The target is a response regulator transcription factor from Burkholderiales.

Target sequence: MHTVKTVFIAEDEPLARELLRDAIYAHAGLRLVGEAADGAAALARIDALCPDVVFLDIQMPELTGLEVLKRLRCRPAIVFTTAYDQYAVTAFELHAVDYLLKPFTRARFDAAVARLLETGAAPGAAQGAVQGAAQGAAHGAAPLEALERAVRRAPAPLERILVRDRGRIFPLALHEIEYLKADAKYTAISARGQTFLVRIGISELEAQLDPARFIRIHRSTLVNLDFVESMKADEQSQLLIRMRDGSVLAASREASKVLREMAL

Starting nanobody, numbered sequentially along the chain, as is the target: QVQLVESGGGLVQAGGSLRLSCAASGSFISVAATGWYRQAPGKQRELVAAINRWGDIKYADSVKGRFTISRDNAKNTVYLQMNSLKPGDTAVYYCNLRAFRYRRVGKYWGQGTQVTVSS

Nothing here has been measured: every structure and every outcome is a computed prediction.

Here's the takeaway for R101Y: predicted binding improves. The arginine, in the binder's CDR3, has no lasting contact with the target. Tyrosine lies against the target's L15, L19, P103 and P211 and hydrogen-bonds to the backbone of its F104. An aromatic ring probably suits this nonpolar patch better than a flexible, charged chain. The pose shifts too: binder F100 trades target L259 for A212, and binder Y102 gains a backbone-to-backbone hydrogen bond with P211. This variant becomes the reference, the design on which further swaps are made.

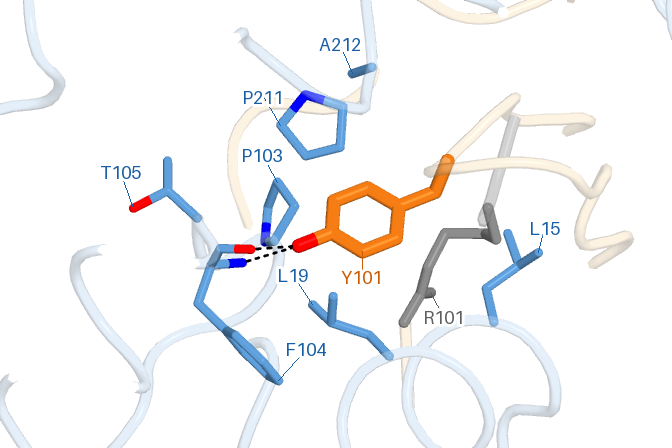
R101Y near target L15, L19, P103, F104 and P211, with the old binder laid onto the new pose, the old side chain gray, the new one orange and target residues blue. Throughout, dashed lines are the polar contacts of just the one model drawn; some don't hold up in repeat predictions, and the text doesn't count them.

If the binder undergoes A99E, its complex with the target is predicted to form less readily. The CDR3 alanine only grazes target L15, and glutamate merely brushes M262, finding no partner for its charge. The pose moves, separating binder V31 from target R213 and binder Y101 from L15. The larger side chain seems to disturb useful contacts without supplying its own, and A99 stays.

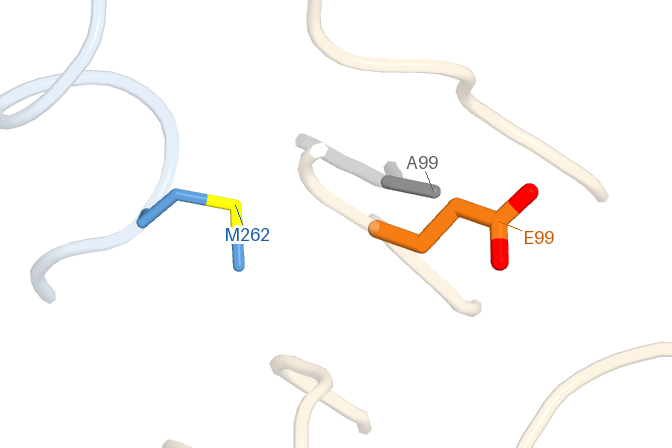
A99E beside target M262.

With R98D, modelled binding comes out far weaker than for the reference. This CDR3 arginine donates a hydrogen bond to the backbone of target E261, and the variant has no reliable pose at all. Aspartate is short, cannot donate that bond and would bring negative charge toward a glutamate, any of which could matter. R98 is kept.

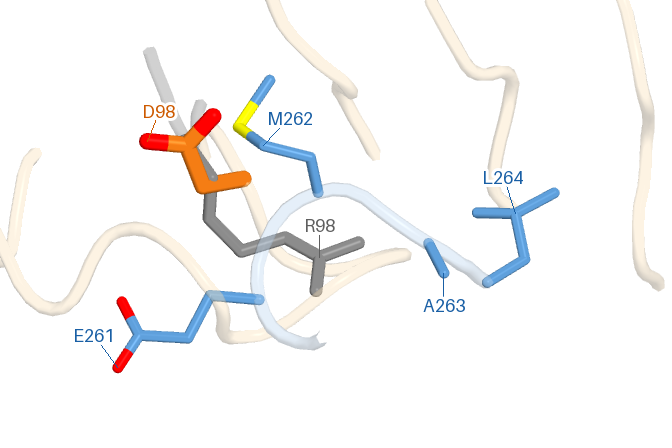
R98D laid onto the reference pose, near target E261 to L264.

Note: R53D is expected to weaken the complex greatly. In CDR2, R53 forms a salt bridge with target D226, hydrogen-bonds to the backbone of A212 and rests on L225. It also sits near the target's positive R213, which might make an acid look attractive, yet aspartate yields no dependable pose. Losing those three contacts and facing D226 with a like charge probably outweighs any relief, so the arginine remains.

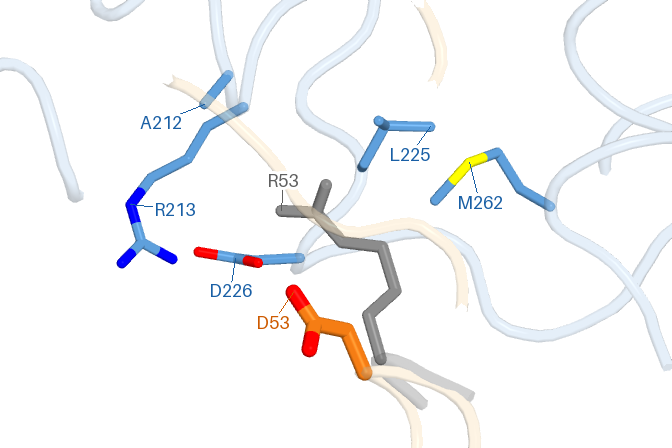
R53D laid onto the reference pose, among target A212, R213, L225 and D226.

G26D on the target: probable severe impairment. The CDR1 glycine shares a backbone-to-backbone hydrogen bond with target A83, whereas the variant cannot be placed with confidence. Glycine permits close approaches and backbone angles that other residues resist, so aspartate may crowd the site or reshape the loop. The swap is dropped.

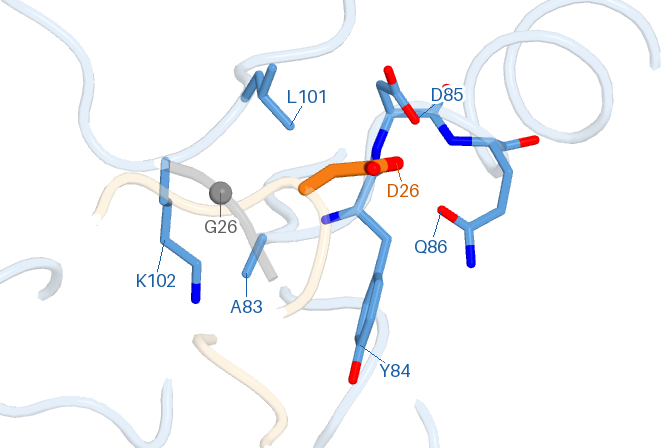
G26D laid onto the reference pose, near target A83, Y84, D85 and K102.

With Y108W, the modelled association of this binder with the target seems to deteriorate. The CDR3 tyrosine both leans on target E13 and hydrogen-bonds to it. Tryptophan holds no stable contact, and a new hydrogen bond from binder S30 to target R213 does not make up the loss. Aromatic character alone appears insufficient, perhaps because tyrosine's shape and hydroxyl are what fit E13. Y108 stays.

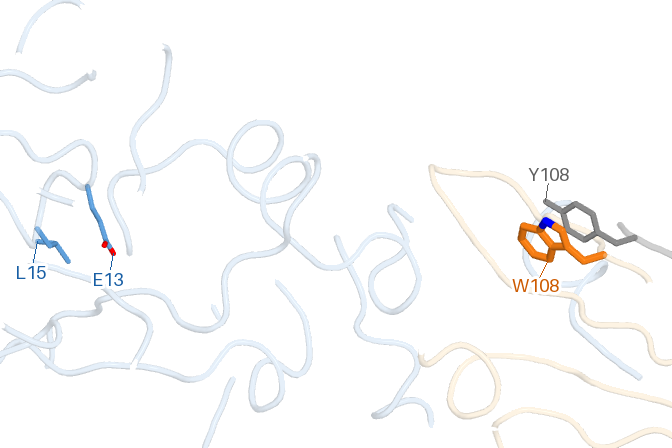
Y108W beside target E13 and L15.

Here's the takeaway for R98P: predicted binding deteriorates sharply. No trustworthy pose emerges, and proline cannot reproduce the arginine's hydrogen bond to the target's E261 backbone. It may also distort CDR3. Since a neutral replacement fails as the acidic one does, charge repulsion cannot be the whole story, and the loss of arginine's long, donating side chain is a plausible common cause. The reference is unchanged.

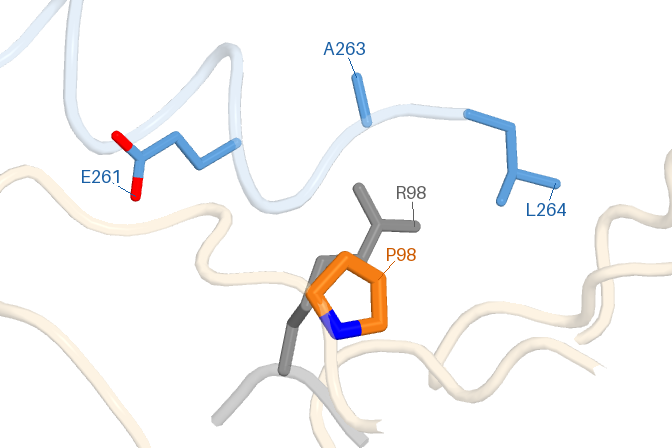
R98P laid onto the reference pose, near target E261, A263 and L264.

If the binder undergoes Y101T, the complex is expected to form less readily. Threonine only skims target P211, giving up the tyrosine's broad nonpolar contact and its hydrogen bond to target F104. The pose shifts and the earlier changes around it reverse: binder F100 returns from target A212 to L259, and binder Y102 loses its backbone bond to P211. A hydroxyl without the ring's reach and surface seems inadequate, so Y101 is retained.

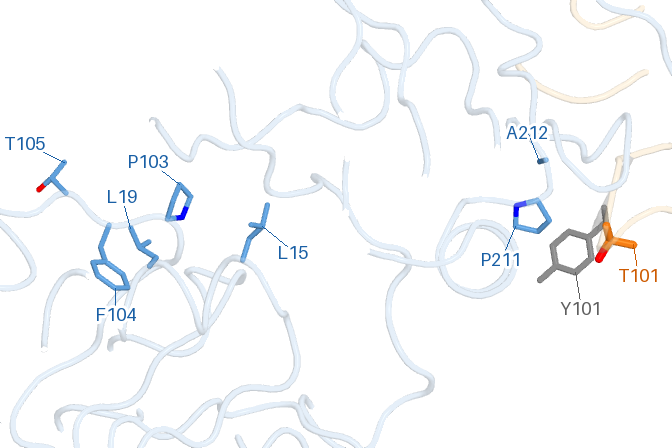
Y101T among target L15, L19, P103, F104 and P211.

With F100L, computed binding comes out stronger than for the reference. The CDR3 phenylalanine touches target P211, A212, I215, L225, V258 and M262, while leucine keeps only I215. That loss of contact does not explain the gain. Binder Y102 does acquire a hydrogen bond to the backbone of target R106, so a smaller hydrophobic residue may let the loop settle better. The variant is the new reference.

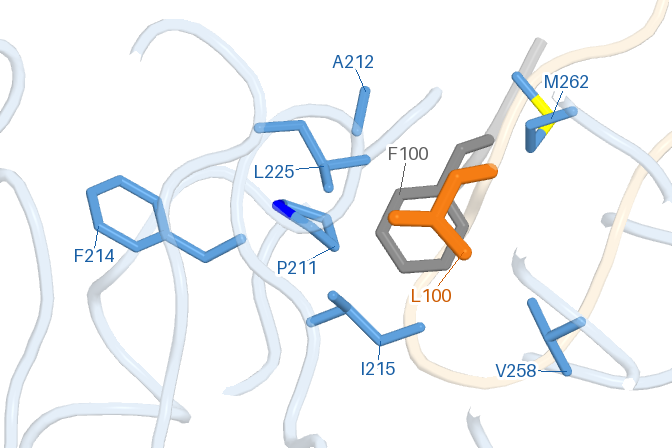
F100L among target P211, A212, I215, L225, V258 and M262.

Note: A50R is expected to leave the complex about as stable as before. The CDR2 alanine hardly reaches target L264, and arginine packs against it. Binder N52 and W54 gain contacts with target A263, and binder L100 with A212, but binder R104 loses its salt bridge to target D22. These changes may simply cancel, and the swap is not carried forward.

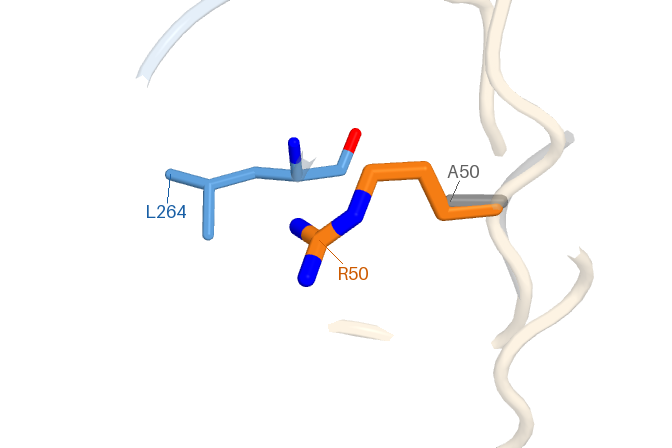
A50R beside target L264, with the old binder laid onto the new pose.

A99P on the target: probable severe impairment. In the current reference, the alanine makes only glancing contact with target M262, yet proline leaves the binder without a credible pose. So small a contact cannot account for this. More likely, proline's rigid ring and missing backbone NH disrupt the CDR3 shape that positions its neighbors. A99 is kept again.

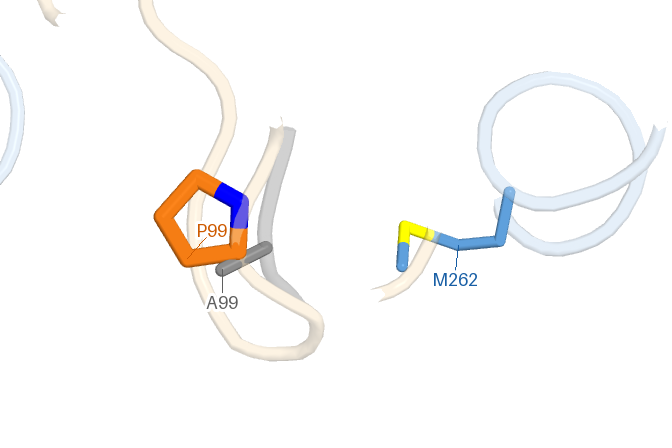
A99P laid onto the reference pose, beside target M262.

With L100K, the predicted association seems to deteriorate badly. Leucine rests on target I215, while the lysine variant finds no convincing pose. Phenylalanine and leucine are both accommodated, which suggests that the site accepts different hydrophobic shapes but resists a charge among its nonpolar side chains. L100 remains.

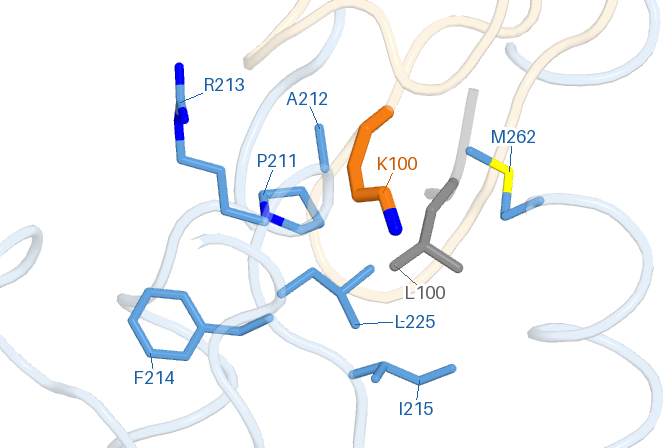
L100K laid onto the reference pose, near target A212, I215, L225 and M262.

Here's the takeaway for V31T: computed binding improves. The CDR1 valine touches target A212 and R213, and the similarly shaped threonine touches only R213. A hydroxyl may be more comfortable beside that charged residue, though no new hydrogen bond appears. Elsewhere, binder L100, Y102 and R103 gain packing on target M262, T105 and I215, respectively. Binder F28 leaves target P103, binder W54 leaves M262, and Y102 loses its backbone bond to P211. These mixed changes offer no single explanation, but the variant becomes the reference.

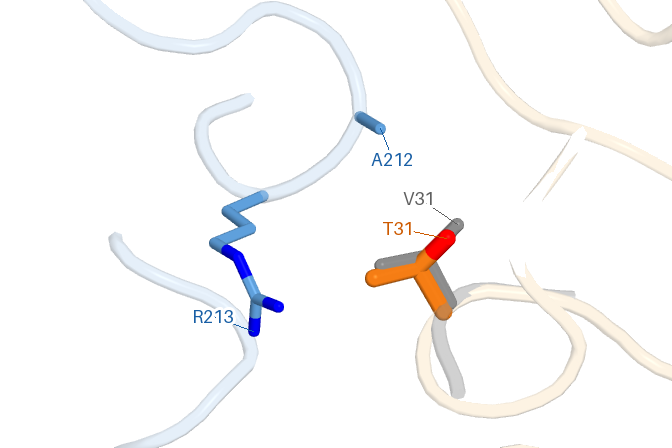
V31T beside target A212 and R213.

If the binder undergoes Y108R, the complex should form less readily, according to the prediction. The tyrosine now lies against target L15 as well as E13, still hydrogen-bonding to the latter. Arginine could in principle pair with that glutamate, but establishes no lasting contact. Binder Y101 also loses target L19 and P103, and binder Y102 loses T105. Y102 regains its bond to P211, and binder R103 forms a salt bridge with target E206 while nearing the like-charged R216. As with tryptophan, losing tyrosine's particular fit is the likely cost, and Y108 stays.

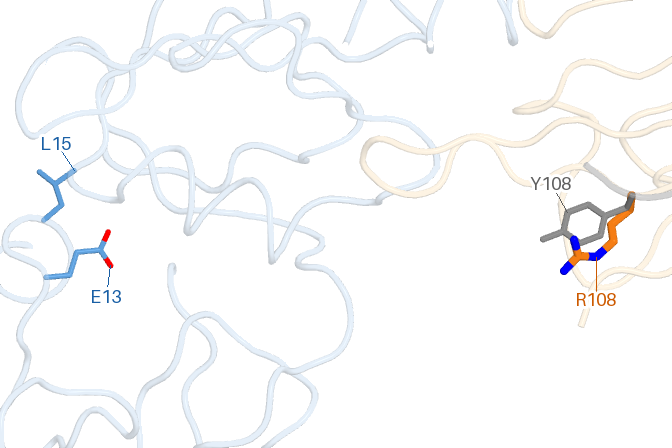
Y108R beside target E13 and L15.

The best design overall combines V31T+F100L+R101Y. It has a confidently modelled interface and is predicted to bind far better than the starting nanobody.

Final sequence: QVQLVESGGGLVQAGGSLRLSCAASGSFISTAATGWYRQAPGKQRELVAAINRWGDIKYADSVKGRFTISRDNAKNTVYLQMNSLKPGDTAVYYCNLRALYYRRVGKYWGQGTQVTVSS

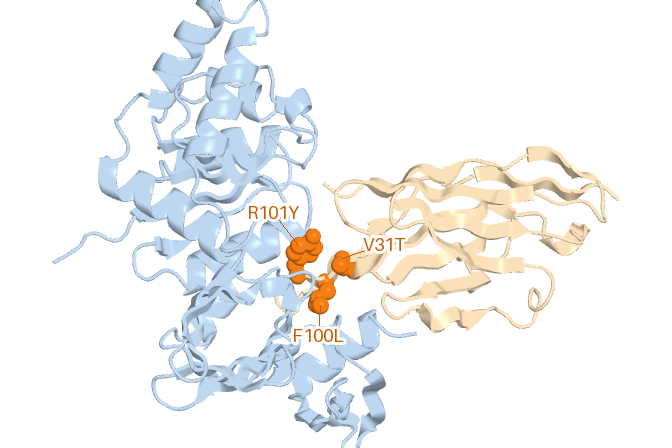
The final complex, with the target pale blue, the binder pale orange and the side chains changed from the start as orange spheres.

For this target, the predictions favor a CDR3 that covers nonpolar surface and is held by well-placed polar bonds. Binder position 101 does best with tyrosine, spanning target L19, P103, P211 and A212. Position 100 wants a hydrophobic side chain against target I215 and M262, preferably leucine, and position 108 wants tyrosine for target E13 and L15. Arginine is favored at 98, for the target's E261 backbone, and at 53, for its D226 and A212 backbone. Threonine suits position 31 beside target R213. Binder W54, Y102, R104 and K107 also support the modelled interface, the last two through salt bridges to target D22 and E261, though no swap tests them.

The predictions also favor keeping binder G26 and A99 small. They argue against acids at 26, 53, 98 and 99, proline at 98 or 99, lysine at 100, a short side chain at 101, and tryptophan or arginine at 108. Extra contact alone is a poor guide, since a swap's predicted worth also seems to depend on how the rest of the binder settles around it.